# Designing a minibinder against a DUF6318 protein

The target is the DUF6318 domain-containing protein from Neomicrococcus aestuarii.

Target sequence: MAKPQEATPTSPAKNIPEPVMPAAAKKNTAEGLEAFTRYWFEVHNYAQKTGDTKQMMALCVEESAFCDHRKESVDQFTERNAWMIDGDTIISTYFSDQSETPAGYKVSIVEIDQEGRKVYNSDGPIVEANLKSTSGAFESYSIWRDGGWRFLAIDPIDGVEYEQR

Starting binder sequence: MLESLNVDGGITPEQIEEIMEVFREELADFRSKERTREDFEEFRENVKERLIEVLGKDEDDDDVWFIFHLLFDPFGNYSFAFDR

Computed backbone of the complex, before any changes:
């Protein structure tokens, strides 16, 4: 099989293997919710690197505006022959007391780190400055539906936004 | 955020600072509302329109798109869950 290649200033990533859903993520349990939440971000990182949004979107509820916006963003990079180096999002801290929203979504609290990134296209760099890495706390919403977890969105926790007022 | 941005087309530090002020103002306005899906889409559209004004470029310009995208990157900037 073709060898994986990470993105460079002159080439987008190639042959990146698709993340495999862990067995735990297939269970309707607290452990399953965590495994699924982490898996979704791995699939999102894959989509961002490769432009292939199929699995990311398949894991979303159909009405997710968040997922729609993520697909739109990735597709716009593809349409403009643009790619990024780095830019992975990583859950650094996870917690859930298994509370549910009014619509029945299980709530997790995640701290997410996103390393700064650089954006290129075939004409060279578009954004060369390392964007400052961001750390933030978010609520993450997923629901067990039709025998599997489905992702809705993340939402910033108000305390972080309050500091910016 | 966009503390250092080097986009083809020579965007100035003054323009970057103005763009960040636009974003902060529109975010504060969004926070003051009910934060519906419609409020959020209005927030995004207002930022785009004012970004175009600051940059003096066409809506289709890559600089406009890339900066707009970076401002609304949900993991580093802002997103909002709906229907939860």
């Amino acid at each position: 099989m073709a060898k994986p290649q990470e993105a460079t200033p002159t080439s987008p990533a190639k042959n990146i293997p698709e993340p495999v859903m862990p067995a735990a993520a297939k269970k309707n349990t607290a452990e399953g919710l965590e495994a699924f939440t982490r898996y979704w971000f791995e699939v999102h990182n894959y989509a961002q690197k490769t432009g292939d949004t199929k699995q990311m979107m398949a894991l979303c509820v159909e009405e997710s505006a968040f997922c729609d916006h993520r697909k739109e963003s990735v597709d716009q990079f593809t349409e403009r022959n643009a790619w990024m180096i780095d830019g992975d999002t990583i859950i650094s801290t996870y917690f859930s007391d298994q509370s549910e929203t009014p619509a029945g979504y299980k709530v997790s609290i995640v701290e997410i780190d996103q390393e700064g990134r650089k954006v290129y296209n075939s004409d060279g760099p578009i954004v060369e400055a390392n964007l400052k890495s961001t750390s933030g706390a978010f609520e993450s919403y997923s629901i067990w539906r039709d025998g599997g977890w489905r992702f809705l969105a993340i939402d910033p926790i108000d305390g972080v936004e309050y500091e910016q007022r | 955020m966009l503390e250092s941005l080097n986009v083809d087309g020579g965007i100035t530090p003054e323009q970057i600072e103005e763009i960040m002020e636009v974003f902060r103002e529109e975010l504060a306005d969004f926070r003051s509302k009910e934060r519906t899906r419609e409020d959020f889409e209005e927030f995004r559209e207002n930022v785009k329109e004012r970004l175009i004004e600051v940059l003096g470029k066409d809506e289709d310009d890559d600089d406009v798109w890339f900066i707009f995208h970076l401002l609304f990157d949900p993991f580093g900037n802002y997103s909002f869950a709906f229907d939860r």

Every structure and every effect on binding described here is computed, not measured.

## 1. Position 66

What happens with glutamate in place of Phe66, in the binder's third helix?

Prediction: The edit greatly diminishes binding, so the starting design remains the best design so far. The phenylalanine rests against target Ala82, while the variant cannot be placed reliably on the target. A charge is probably ill suited to this nonpolar contact.

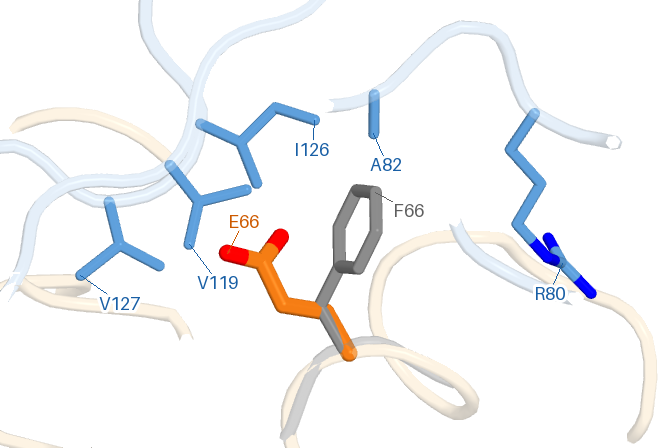
Glutamate (new, orange) in place of Phe66 (old, gray), overlaid on the earlier pose, with target Arg80, Ala82 and Ile126 in blue. Only one of the repeated predictions is pictured each time, with dashes for its possible hydrogen bonds; the text counts only contacts that most of the models share.

## 2. Positions 27 and 73

What about phenylalanine in place of Leu27, in the first helix, with serine in place of loop residue Asp73?

Prediction: Together they diminish binding. Binder position 27 makes no lasting target contact either way. The aspartate hydrogen-bonds to target Gln114 and forms a salt bridge with Arg117, which serine only grazes. That loss may matter, but neither edit is isolated.

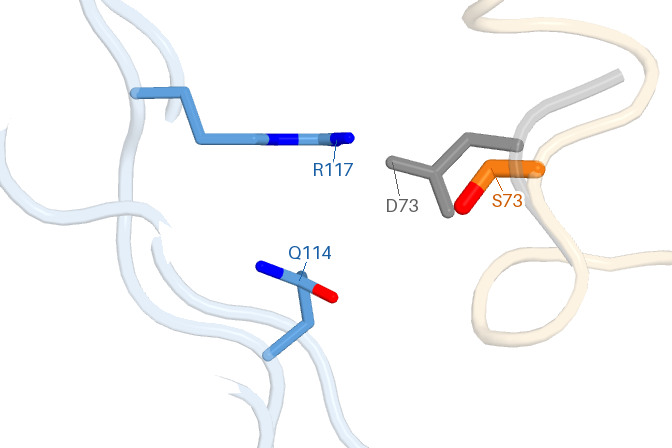
Serine in place of Asp73, with target Gln114 and Arg117.

## 3. Position 75

How does the binder fare with tryptophan in place of loop residue Phe75?

Prediction: Binding is about the same. The phenylalanine nestles among target Phe41, Thr89, Ile112, Gln114 and Ile154. Tryptophan keeps these neighbors, reaches target His44 and Phe66, and hydrogen-bonds to Thr89 and Gln114, yet the additions bring no clear benefit.

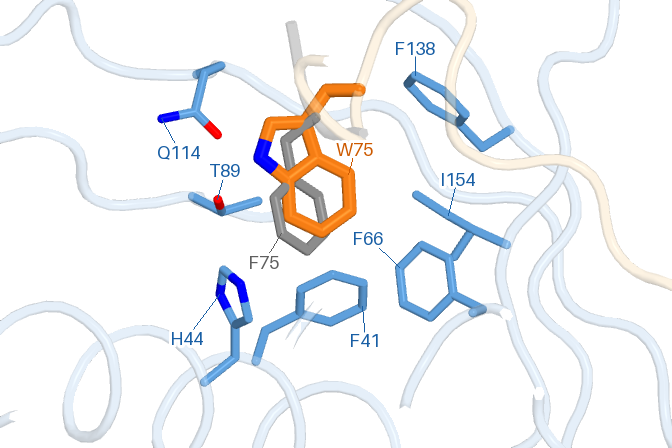
Tryptophan in place of Phe75, with target Phe41, Thr89, Gln114 and Ile154.

## 4. Position 41

What follows from lysine in place of Glu41, in the second helix?

Prediction: Reversing the charge diminishes binding. Glutamate hydrogen-bonds to target His69, whereas lysine finds no stable partner, and binder Phe40 also leaves that histidine. Lysine's inability to accept a hydrogen bond may be responsible.

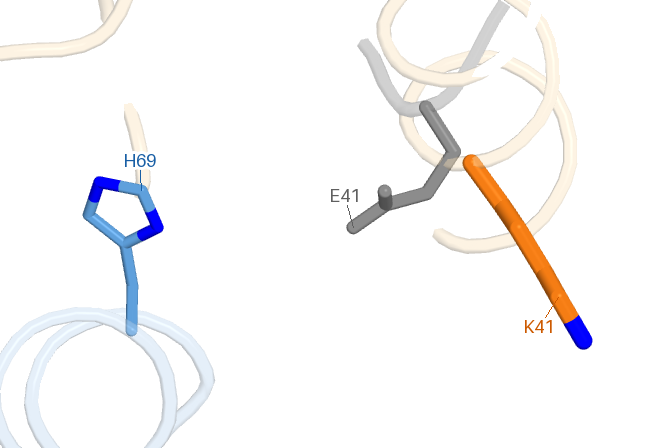
Lysine in place of Glu41, with target His69.

## 5. Position 75

And tyrosine in place of Phe75?

Prediction: Binding is essentially unchanged. Tyrosine retains phenylalanine's contacts and adds target His44 and Phe66, while binder Asp73 loses its hydrogen bond to target Gln114. The pocket seems to accept different large aromatic rings about equally.

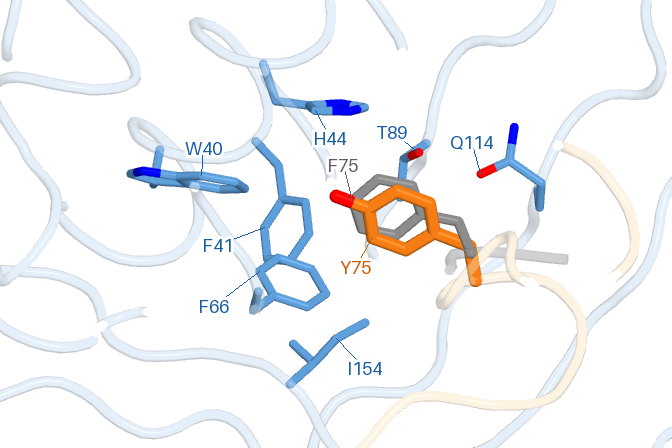
Tyrosine in place of Phe75, with target Phe41, His44, Phe66 and Ile154.

## 6. Position 73

What does leucine in place of Asp73 do?

Prediction: It leaves binding much as it was. The polar links to target Gln114 and Arg117 give way to packing against Thr134 and Tyr162. The binder repositions, and its Asn6 pairs backbones with target Ile126, so new contacts may offset the lost ones.

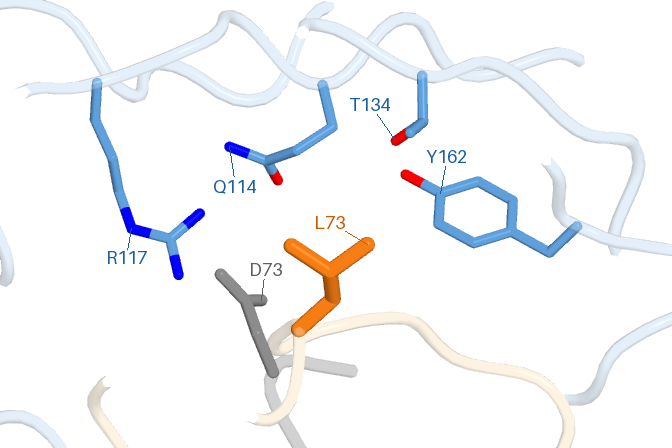
Leucine in place of Asp73, with target Gln114, Arg117, Thr134 and Tyr162.

## 7. Positions 75 and 81

What if tyrosine in place of Phe75 comes with glycine in place of loop residue Ala81?

Prediction: This pair diminishes binding. Glycine lacks the methyl group that meets target Tyr141, and the ring at binder position 75 loses target Phe41 and Ile112. Since tyrosine alone is neutral, glycine is the likely cause, by itself or in combination.

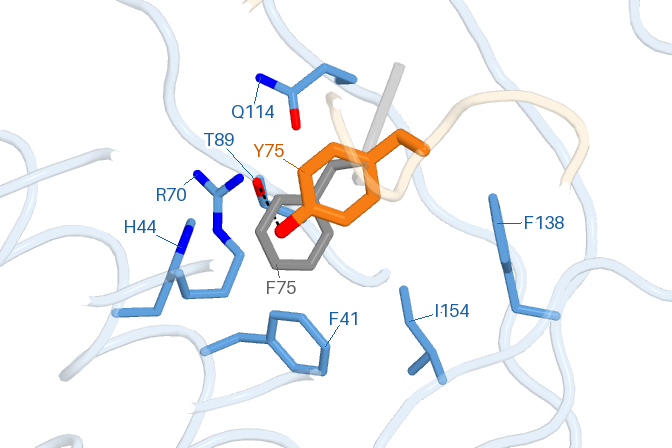
Tyrosine in place of Phe75, with target Phe41, Thr89, Gln114 and Ile154.

## 8. Position 81

How about a larger side chain, leucine in place of Ala81?

Prediction: Leucine diminishes binding. Alanine's contact with target Tyr141 disappears, and leucine settles against nothing else. Its branched shape may fit poorly beside that ring.

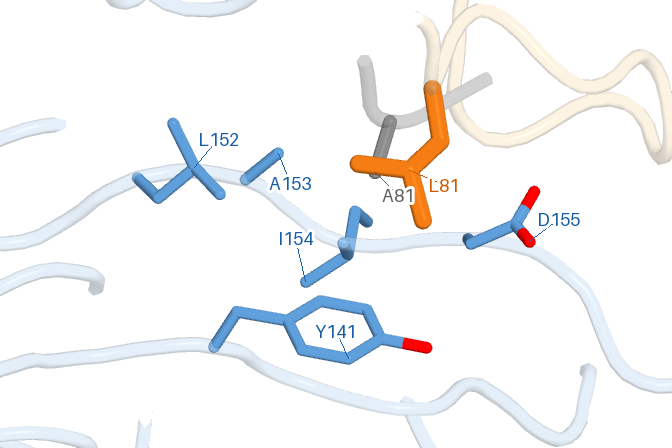
Leucine in place of Ala81, with target Tyr141 and Asp155.

## 9. Position 81

What comes of arginine in place of Ala81?

Prediction: Binding holds roughly level. Arginine replaces alanine's packing against target Tyr141 with a hydrogen bond, and forms salt bridges with Glu139 and Asp155. Across the residues tried here, staying in touch with Tyr141 appears to matter more than size.

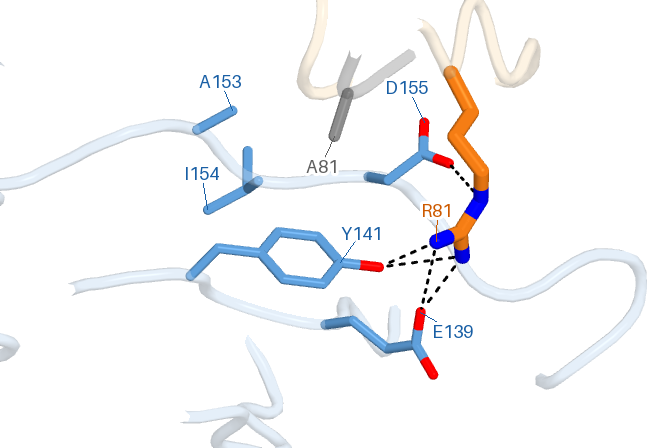
Arginine in place of Ala81, with target Glu139, Tyr141 and Asp155.

## 10. Positions 44 and 84

What is the effect of tyrosine in place of Arg44, in the second helix, plus histidine in place of the terminal Arg84?

Prediction: The combination diminishes binding. Binder position 44 loses its salt bridge to target Glu72, and position 84 its bridge to target Asp155. The pose changes, although histidine still lies against target Thr101 and Tyr141. Either lost charge pair could contribute.

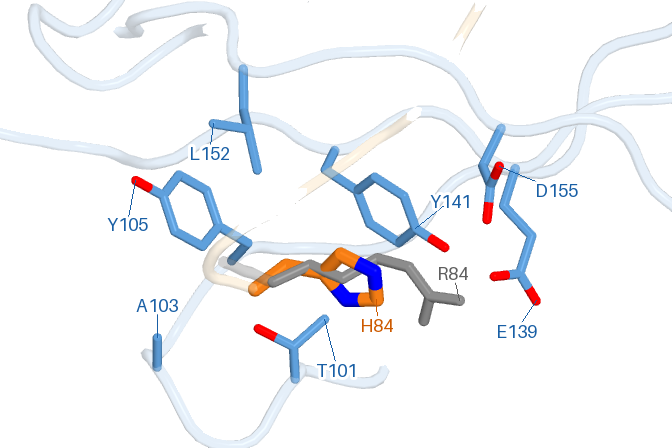
Histidine in place of Arg84, with target Thr101, Tyr141 and Asp155.

## 11. Position 76

How does isoleucine in place of loop residue Gly76 turn out?

Prediction: There is little change in binding. Glycine only brushes target Gln114, and isoleucine has no persistent partner. The binder moves, with its Asp63 taking over from Asp62 in the salt bridge to target Arg80.

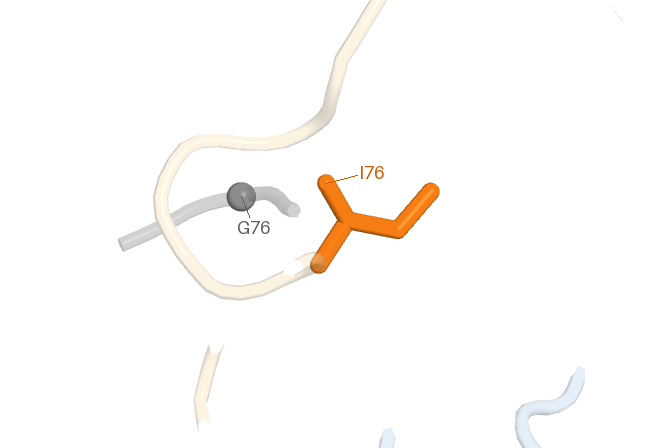
Isoleucine in place of Gly76, with the earlier binder overlaid on the new pose.

## 12. Position 31

What should we expect from glutamate in place of Arg31, in the first helix?

Prediction: This edit diminishes binding. Neither side chain consistently reaches the target. Binder Asp73 loses its hydrogen bond to target Gln114, but that also happens in neutral variants, so the contacts leave this result unexplained.

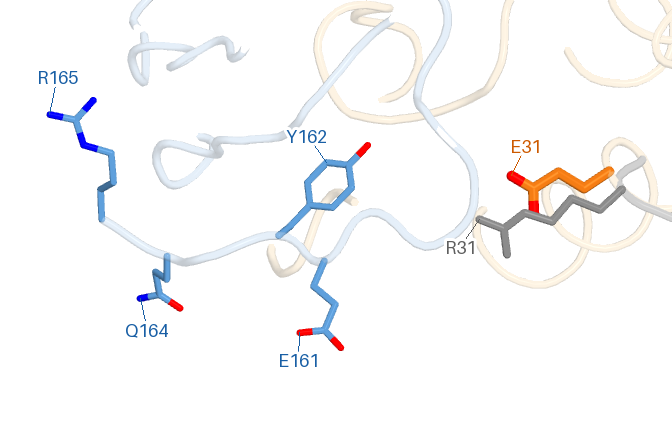
Glutamate in place of Arg31, with target Glu161, Tyr162 and Arg165.

## 13. Position 76

What about serine in place of Gly76?

Prediction: Binding stays about level, and the starting design is still the best design so far. A faint contact with target Gln114 is exchanged for faint ones with Phe138 and Pro156. This binder position seems to contribute little directly.

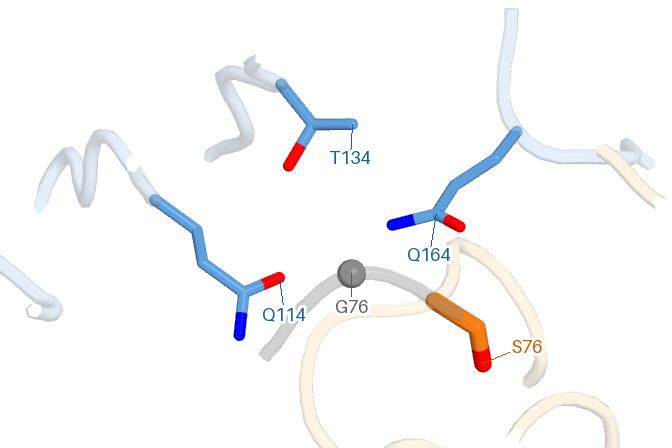
Serine in place of Gly76, with target Gln114, Thr134 and Gln164.

## 14. Position 79

What happens with alanine in place of loop residue Ser79?

Prediction: Alanine boosts binding, and this variant becomes the best design so far. Serine touches target Phe66 and hydrogen-bonds to the backbone of Ile154, while alanine merely skims Ile154, Asp155 and Pro156. Elsewhere, binder Leu5 gains target Leu131, and binder Arg37 forms a salt bridge with target Asp68. Removing the hydroxyl may let the binder settle differently, but the local contacts do not explain the gain.

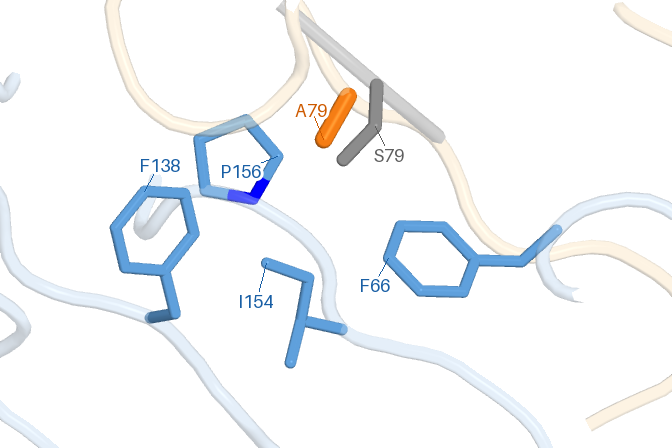
Alanine in place of Ser79, with target Phe66, Ile154 and Pro156.

## 15. Positions 4 and 68

With binder Ala79 retained, what follows from threonine in place of loop residue Ser4 and tyrosine in place of Phe68, in the third helix?

Prediction: The pair boosts binding, and both edits join the best design so far. Threonine gives up serine's contact with target Lys132. Where phenylalanine had no regular partner, tyrosine leans on target His69 and hydrogen-bonds to it, and the binder adopts a shifted pose. The added hydroxyl is a plausible explanation, but neither edit is tested alone.

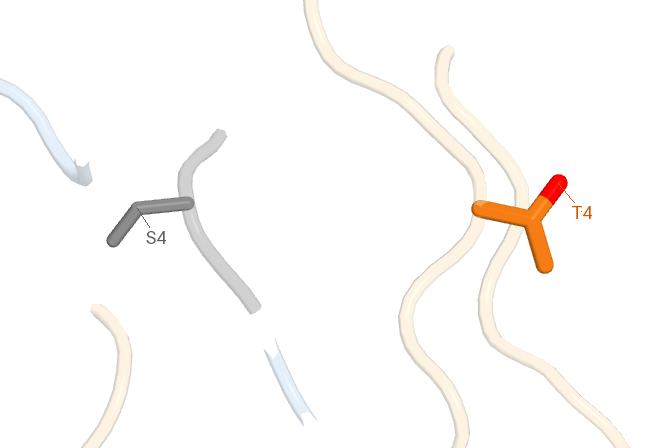
Threonine in place of Ser4, with the earlier binder overlaid on the new pose.

## 16. Position 69

How does this design respond to phenylalanine in place of His69, in its third helix?

Prediction: Binding is sharply diminished, and the edit is dropped. The binder's histidine sits against target His69, Glu72 and Ser73, hydrogen-bonding to Glu72. Phenylalanine cannot make that bond and meets target Ser73, Phe77 and Met84 in an altered pose. A polar ring probably helps position this helix.

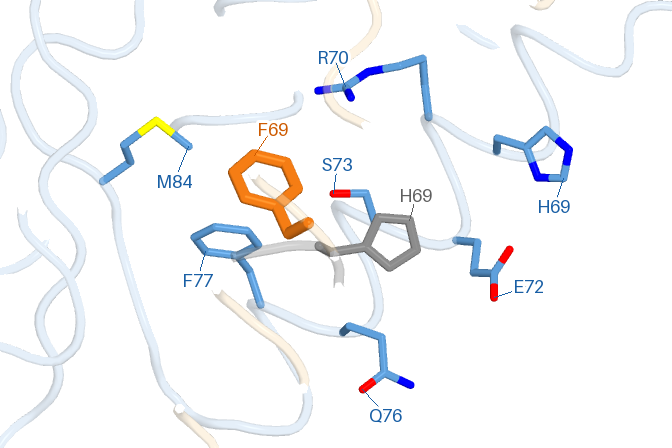
Phenylalanine in place of binder His69, with target His69, Glu72, Ser73 and Phe77.

## 17. Position 82

What does asparagine in place of loop residue Phe82 bring?

Prediction: It diminishes binding and is not kept. Phenylalanine covers target Ala65, whereas asparagine makes no lasting contact. Nearby, binder Phe80 loses target His69, and binder Ala81 loses target Tyr141 and Asp155. The nonpolar ring may hold this whole stretch down.

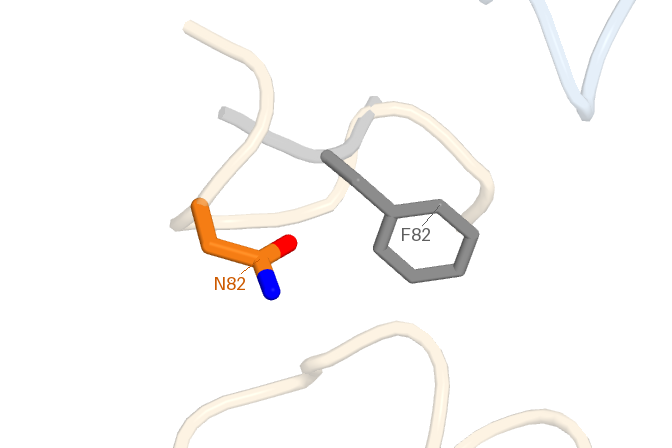
Asparagine in place of Phe82, with the earlier binder overlaid on the new pose.

## 18. Position 83

What results from glycine in place of loop residue Asp83?

Prediction: Glycine diminishes binding, so aspartate stays. Both only graze target Ala103 and Tyr105, but the binder moves: its Leu5 and Leu70 leave target Val127, and its Phe66 leaves target Ala82. Added backbone flexibility is a possible cause.

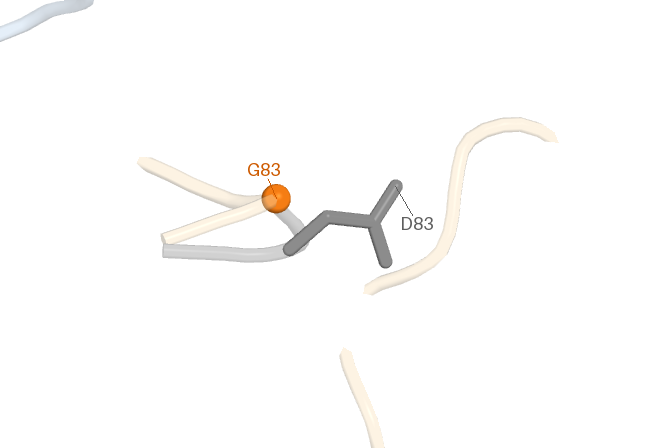
Glycine in place of Asp83 in the binder.

## What the predictions favor

The best design overall carries threonine in place of Ser4, tyrosine in place of Phe68 and alanine in place of Ser79. Together, these edits are predicted to boost binding greatly over the start, and the interface is modelled with confidence.

Final binder sequence: MLETLNVDGGITPEQIEEIMEVFREELADFRSKERTREDFEEFRENVKERLIEVLGKDEDDDDVWFIYHLLFDPFGNYAFAFDR

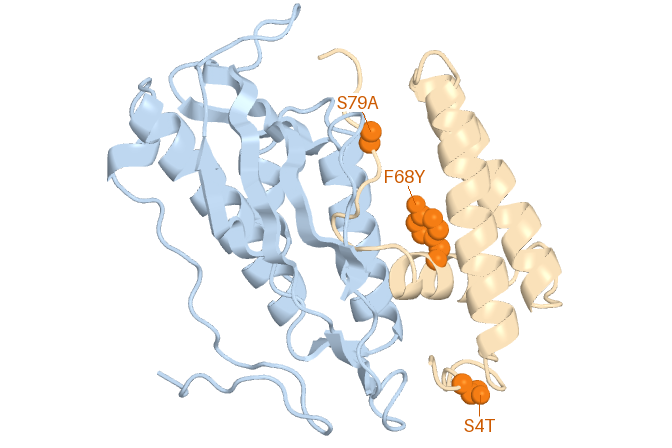
The final complex, with the target pale blue, the binder pale orange and the side chains that differ from the start as orange spheres.

The predictions favor aromatic anchors on the binder. Phe66 lies against target Phe77, Ala82 and Ile126, while binder Phe82 covers target Ala65. Binder Phe75 occupies a pocket of target His44, Phe66, Thr89 and Ile154, where tyrosine or tryptophan serves about as well in the starting design.

Around target His69 and Glu72, they favor hydrogen-bonding rings: histidine at binder position 69 and possibly tyrosine at 68. Charge pairs complete the interface, with binder Arg44, Arg84 and Asp63 meeting target Glu72, Asp155 and Arg80, respectively. Alanine is preferred to serine at binder position 79, and position 81 does best with alanine or arginine, which both reach target Tyr141.

On the binder, the predictions argue most strongly against glutamate at 66 and phenylalanine at 69. They also disfavor asparagine at 82, glycine or leucine at 81, glycine at 83, charge reversals at 31 or 41, and replacing Arg44 and Arg84 together. Extra contacts alone do not guarantee stronger predicted binding.